Q: A histidine stands beside a run of leucines, isoleucines and alanines on a helical face of aconitate hydratase B from Gammaproteobacteria, possibly represented here by just one domain. That is our target, and the binder is a nanobody.

Target sequence: MLKEYRKHVAERAAEGIAPKPLDANQMAALVELLKNPPAGEEEFLLDLLTNRVPPGVDEAAYVKAGFLAAVAKGEAKSPLLTPEKAIELLGTMQGGYNIHPLIDALDDAKLAPIAAKALSHTLLMFDNFYDVEESESR

Starting nanobody: QVQLQESGGGLVQAGGSLRLSCAASGSISGIVLTGWYRQAPGKEREFVAAIRRGGLTEYADSVKGRFTISRDNAKNTVYLQMNSLKPEDTAVYYCAVLVRNDRVSNYWGQGTQVTVSS

Predicted starting complex, target first:
Amino acid sequence: MLKEYRKHVAERAAEGIAPKPLDANQMAALVELLKNPPAGEEEFLLDLLTNRVPPGVDEAAYVKAGFLAAVAKGEAKSPLLTPEKAIELLGTMQGGYNIHPLIDALDDAKLAPIAAKALSHTLLMFDNFYDVEESESR
Amino acid sequence: QVQLQESGGGLVQAGGSLRLSCAASGSISGIVLTGWYRQAPGKEREFVAAIRRGGLTEYADSVKGRFTISRDNAKNTVYLQMNSLKPEDTAVYYCAVLVRNDRVSNYWGQGTQVTVSS
Repeated sequence: MLKEYRKHVAERAAEGIAPKPLDANQMAALVELLKNPPAGEEEFLLDLLTNRVPPGVDEAAYVKAGFLAAVAKGEAKSPLLTPEKAIELLGTMQGGYNIHPLIDALDDAKLAPIAAKALSHTLLMFDNFYDVEESESR
Repeated sequence: QVQLQESGGGLVQAGGSLRLSCAASGSISGIVLTGWYRQAPGKEREFVAAIRRGGLTEYADSVKGRFTISRDNAKNTVYLQMNSLKPEDTAVYYCAVLVRNDRVSNYWGQGTQVTVSS
């Protein structure tokens, strides 16, 4: 996955265009790599997780939100992510997959401040997102 | 369903104070977060302040230290105390709630106008 995606990034950069975001299969592969990072790949894995996943209603976003929720609950582990960082990243998502995990985090004393801040801004983002979400939430 | 009624807006001189109220009615037991948002003419709606069940608060940087959000559980009302008001605070202020029951939903009030004159 990483070698192929690096090649893709380089090809797109040569054309002056952004790389394609990860699909759901690539995101699932990224999750396994985040749990057991190859030496020297740590920054690239975090960059992919943070910046190369569709933030909305794509299946890749669902996979990302599920993994971040599991990290926040202590059900999954990555040497690269704290539960606090997982909640922060959930807060950057726009498609609604982040909402239940963020609400669950309100019950955890150390995560609750981060989750409350994220949810306050998520309400605002939902207004900007409703046309796409209403179509798909049926 | 949740119904929200904002009140307390008006005209005030710079440096003055107002207190906004957001009264909630209906199926209110599932409210997990209440927030204040504002929209100035020609601008997008922006976050102002929020309070969660349990009392934790968050503020936008532009209002921190000047605005205070609080809740009266007996009245199902959230307040926004706005001190040291500036002309830049002029906007329609909206109350919003996040509700978790079987599903997650949000509800918005109709807004109250705040005008700060110099």

How should I read the results?

A: Every structure and every effect on binding is computed, not measured. Numbering runs sequentially along each chain, with no antibody scheme. Each candidate adds substitutions to the parent sequence, meaning the best design so far, and is compared with it. The starting nanobody has no reliably modelled position on the target.

Q: What does L33S do in the binder's CDR1?

A: L33S is predicted to be harmful. It trades a hydrophobic side chain for a small hydroxyl-bearing one, but neither version docks convincingly, so no particular contact can be blamed.

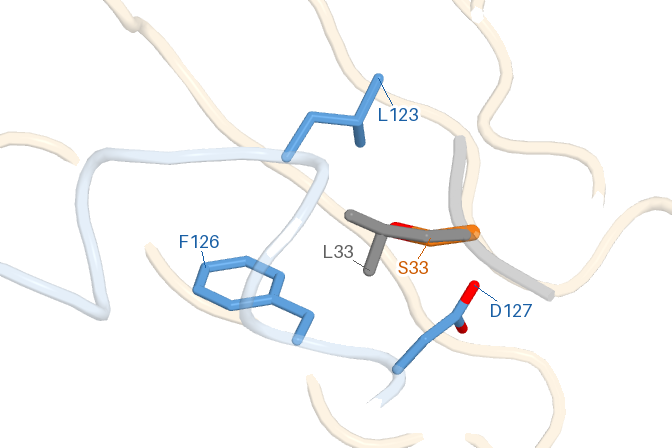
L33S near target Leu123, Phe126 and Asp127, with the old binder laid onto the new pose, the old side chain gray, the new one orange and target residues blue. Throughout, dashed lines are the polar contacts of just the one model drawn; some don't hold up in repeat predictions, and the text doesn't count them.

Q: And L33N+A50P+R52K, spanning CDR1 and CDR2?

A: The prediction for this trio is harmful. It makes position 33 polar, constrains the backbone with proline and keeps a long, positive side chain at 52. The placement stays uncertain, and the three effects cannot be separated.

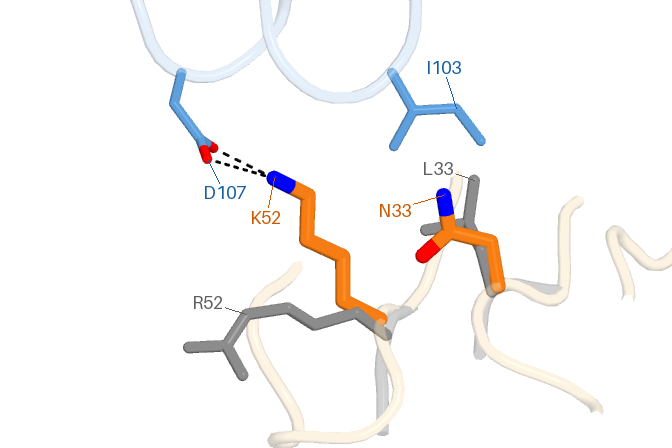
L33N and R52K with target Ile103 and Asp107, the old binder overlaid on the new pose.

Q: What about E58L+L98V+N106F?

A: Together they are predicted to be harmful. Two polar residues, in CDR2 and CDR3, become hydrophobic, while a CDR3 leucine shortens. No dependable interface emerges to explain the decline.

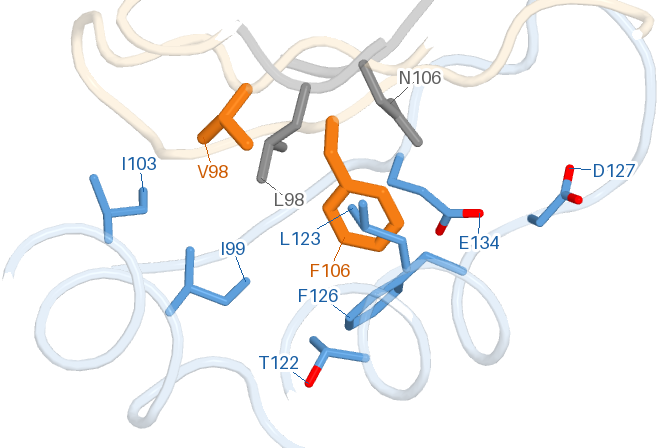
N106F and L98V with target residues including Ile99, Ile103, Leu123 and Phe126.

Q: How does E58F fare?

A: It is expected to be harmful. An aromatic ring replaces a negative charge in CDR2, and the nanobody still finds no settled position.

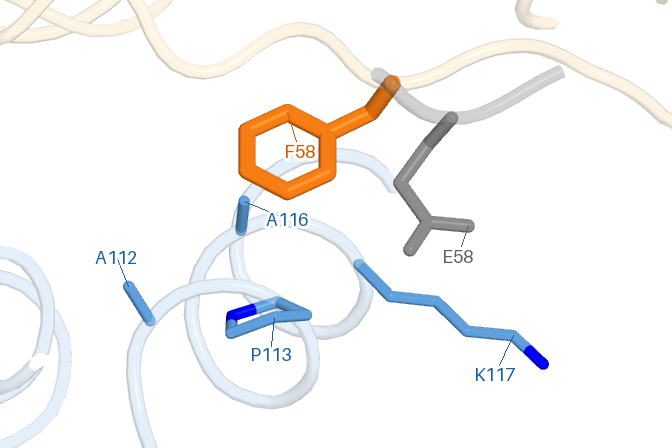
E58F with target Ala112, Pro113, Ala116 and Lys117.

Q: What happens with L33N alone?

A: L33N is predicted to be harmful by itself. Serine and asparagine both trail leucine here, which suggests a preference for the nonpolar side chain, though the poses are too uncertain to show why.

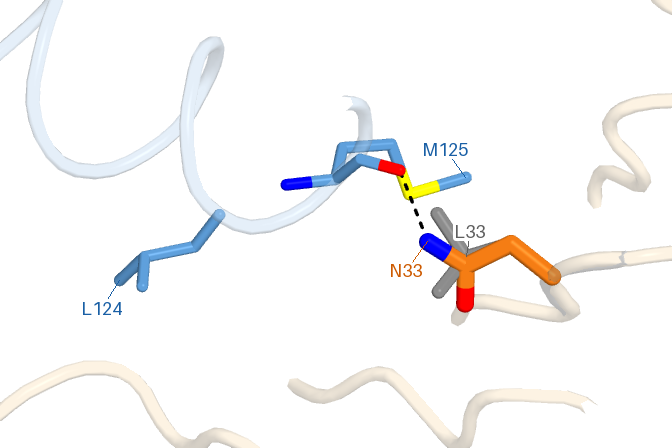
L33N with target Leu124 and Met125, the old binder overlaid on the new pose.

Q: And V104L, in CDR3?

A: This substitution comes out as harmful in the prediction. Leucine adds one carbon and moves the branch farther from the backbone, but there are no trustworthy contacts to compare.

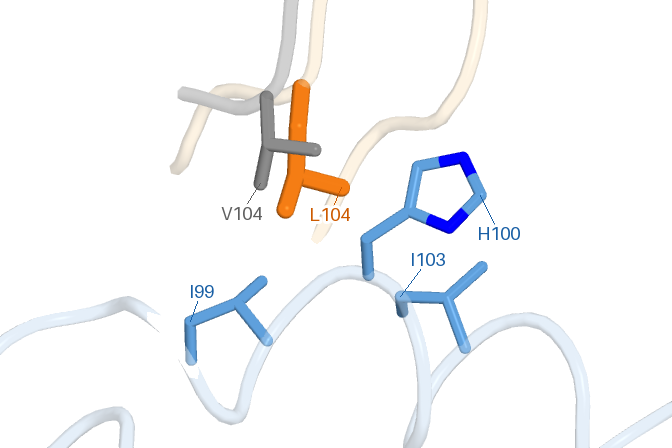
V104L with target Ile99, His100 and Ile103.

Q: What comes of V32I+L33F+A50K?

A: The combination is predicted to be harmful. It enlarges two hydrophobic CDR1 residues and adds a positive charge in CDR2. The docking remains unresolved, as does each substitution's share.

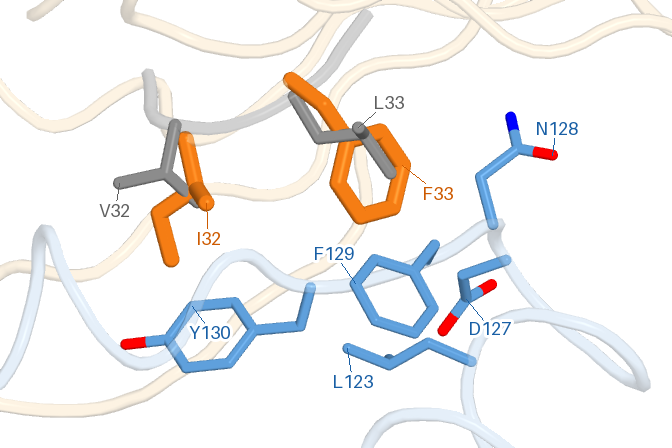
L33F and V32I with target residues including Leu123, Phe129 and Tyr130, the old binder overlaid on the new pose.

Q: How about R100W?

A: Harmful, according to the prediction. CDR3 gives up a flexible, charged side chain for a rigid ring system, without gaining a credible pose. None of these candidates is kept, so the parent sequence is still the starting one.

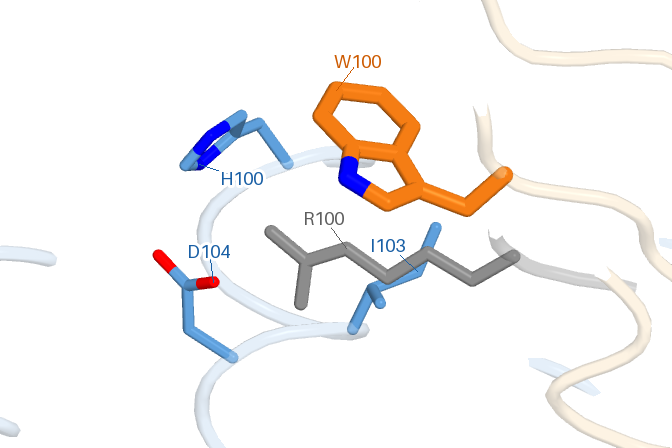
R100W with target His100, Ile103 and Asp104.

Q: What does R52N do in CDR2?

A: R52N is predicted to be very helpful, and it is carried forward. Where the arginine version has no reliable placement, this one settles onto the target, with binder Asn52 resting against target Leu106. A plausible inference is that a short, neutral side chain fits beside this hydrophobic surface more easily than a long, charged one. The earlier lysine is consistent with that, though it comes with other substitutions.

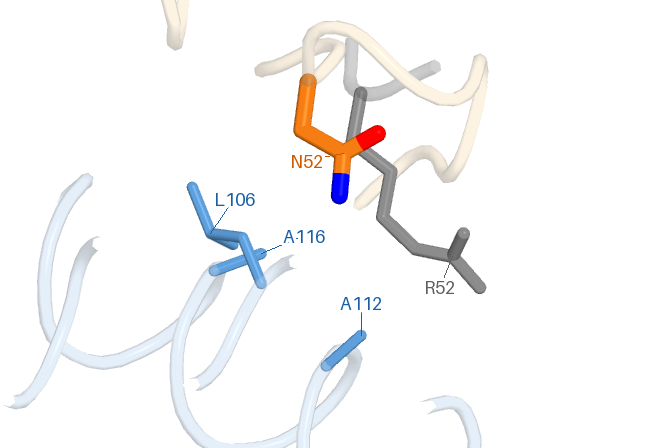
R52N with target Leu106, Ala112 and Ala116.

Q: With Asn52 in place, what about L56I+E58V+R103G?

A: The set is predicted to be helpful, and all three join the parent sequence. In CDR2, binder Ile56 lies against target Ala112 and Pro113, as the leucine does, and Val58 keeps the glutamate's contacts with target Ala116 and Lys117. In CDR3, losing the arginine removes packing and a salt bridge with target Asp131, and Gly103 only grazes target Glu133.

Elsewhere, binder Leu33 gains contact with target Ala116, and binder Asn52 forms a hydrogen bond to the backbone of target Leu106. The compact branched residues may let CDR2 sit more snugly, but no single substitution can take the credit. Nor is greasiness at 58 enough, since phenylalanine is unfavorable there in the starting background.

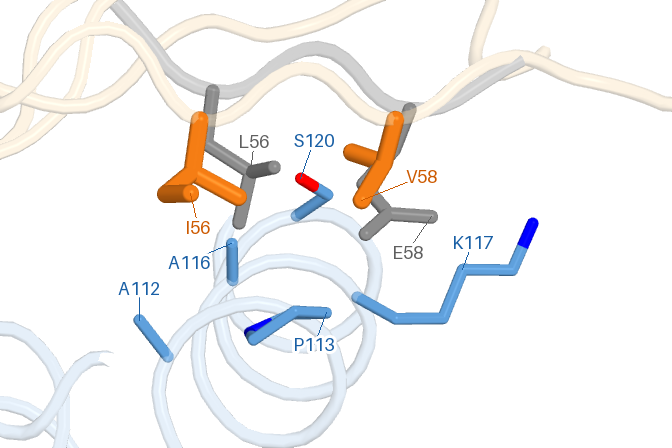
E58V and L56I with target Ala112, Pro113, Ala116, Lys117 and Ser120.

Q: What is the effect of V32W+G103S+N106F?

A: This candidate is predicted to be severely harmful, and the reliable pose disappears. In the parent sequence, binder Val32 nestles against target Ile103 and Leu106, while binder Gly103 makes only its glancing contact. Binder Asn106 touches target Leu123 and Phe129 and hydrogen-bonds to the backbone at target Phe126 and Phe129.

Tryptophan may be too large for the valine's space, and a phenylalanine side chain cannot make asparagine's hydrogen bonds. Either could matter, as could serine's restriction of the loop. The parent sequence stands.

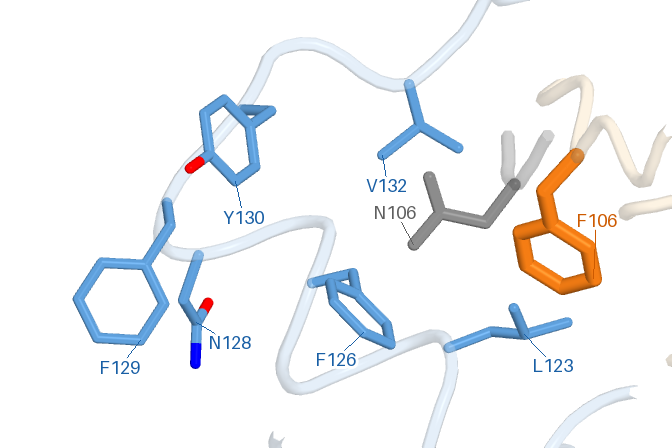
N106F with target residues including Leu123, Phe126, Phe129 and Tyr130.

Q: And I28T, in CDR1?

A: I28T is predicted to be harmless, leaving things about level. Neither isoleucine nor threonine holds a steady contact with the target, which probably explains the tolerance. Binder Leu33 loses its contact with target Ala116 at no evident cost. With no gain, the substitution is not retained.

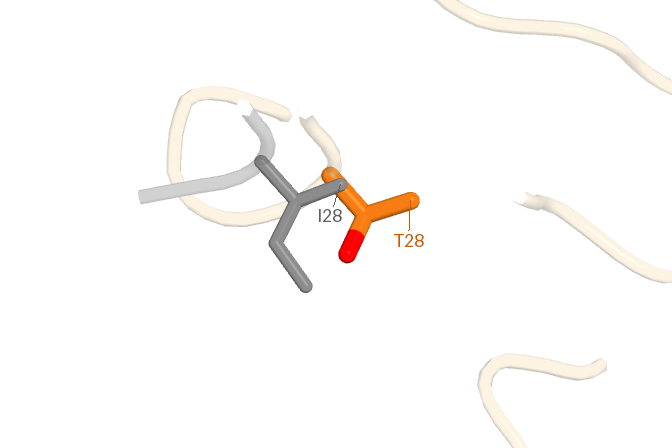
I28T, with no target residue close enough to be drawn.

Q: What does T57A do in CDR2?

A: The prediction is that T57A is helpful, so it enters the parent sequence. The contacts do not explain this. Neither side chain steadily touches the target, and binder Asn106 even loses its hydrogen bond to the backbone of target Phe126. An indirect effect on the loop between binder Ile56 and Val58 is possible, but that is conjecture.

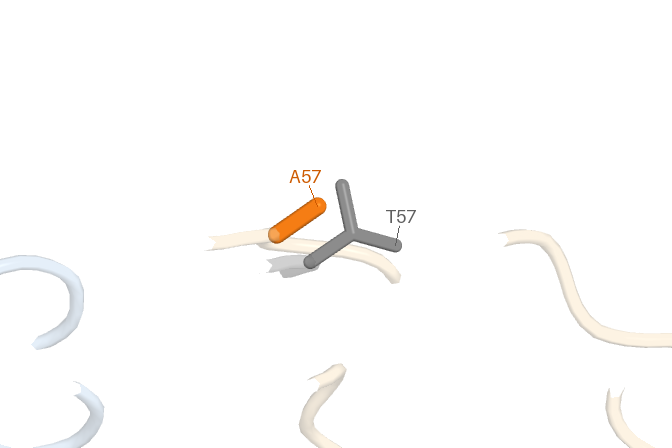
T57A, with no target residue near enough to appear.

Q: How does L98Y turn out in CDR3?

A: L98Y is predicted to be strongly harmful. Binder Leu98 sits among target Ile103, Leu119 and Leu123. Tyrosine keeps Ile103 and Leu123 and reaches target Ile99 and His100, but leaves Leu119, and the whole pose shifts. Binder Val32 separates from target Leu106, and binder Leu33 from target Ala116 and Leu119.

A new hydrogen bond between binder Asn52 and target Asp107 does not make up the difference. The likely reading is that the long, flat ring fits this hydrophobic spot poorly and displaces CDR1 from its partners. Leucine stays.

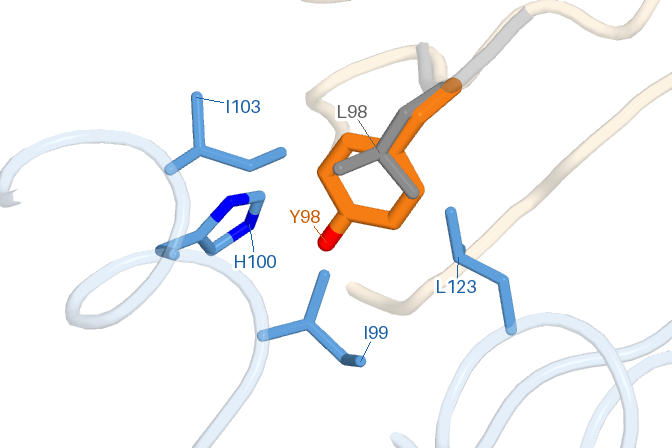
L98Y with target Ile99, His100, Ile103 and Leu123, the old binder overlaid on the new pose.

Q: What about A96V+V97M+D102Y, also in CDR3?

A: These are jointly predicted to be harmful. Val96 picks up a faint contact with target Leu123 that alanine lacks, while Met97 loses the valine's equally faint one. Position 102 has no lasting contact as either aspartate or tyrosine, and binder Leu33 gains one with target Leu106. These modest changes do not account for the decline, and the set is dropped.

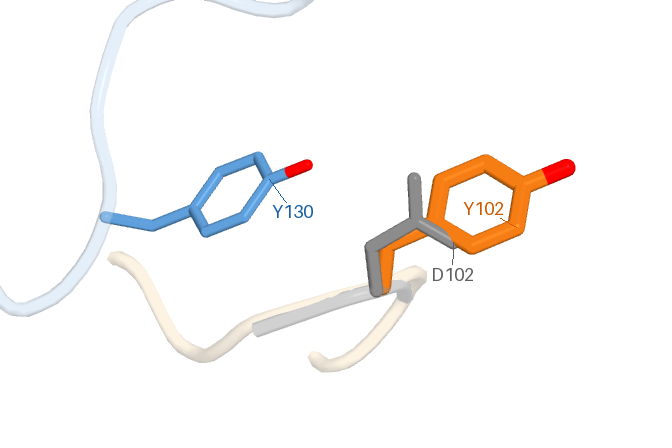
D102Y with target Tyr130, the old binder overlaid on the new pose.

Q: Which design is best overall?

A: The one carrying R52N+L56I+T57A+E58V+R103G. It is predicted to be far better than the start, with a confidently modelled interface.

Final nanobody: QVQLQESGGGLVQAGGSLRLSCAASGSISGIVLTGWYRQAPGKEREFVAAINRGGIAVYADSVKGRFTISRDNAKNTVYLQMNSLKPEDTAVYYCAVLVRNDGVSNYWGQGTQVTVSS

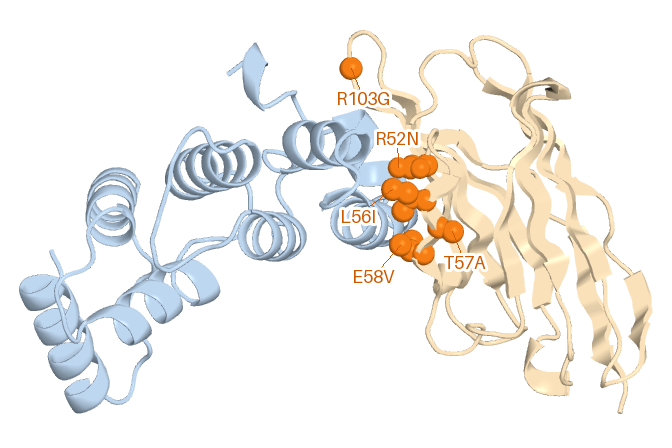
The final complex, with the target pale blue, the binder pale orange and side chains that differ from the start as orange spheres.

Q: So what does this target want from a binder?

A: The predictions favor moderately sized aliphatic side chains against its hydrophobic helices. Binder Leu98 meets target Ile103, Leu119 and Leu123. Around it, binder Val32 covers target Ile103 and Leu106, Leu33 covers Ala116 and Leu119, and Val104 covers Ile99 and Ile103. In CDR2, Ile56 and Val58 lie along target Ala112, Pro113 and Ala116.

The framework contributes too, though no candidate varies these residues. Binder Tyr37 hydrogen-bonds to the backbone of target Ser120 and rests on Leu123 and Leu124, while binder Arg45 contacts Leu124 and Phe47 contacts Ser120.

Polar residues complete the modelled interface. Binder Asn52, the clearest single gain, hydrogen-bonds to the backbone of target Leu106. Binder Arg100 lies against target His100 and Ile103, hydrogen-bonds to the histidine and forms a salt bridge with target Asp104. Binder Asn106 touches target Leu123 and Phe126 and makes a backbone hydrogen bond with Tyr130.

The predictions argue most clearly against arginine at binder position 52 and tyrosine at 98. More tentatively, because the evidence comes from uncertain poses or combined substitutions, they disfavor polar residues at 33, leucine at 104 and aromatic rings at 32, 58, 100 and 106.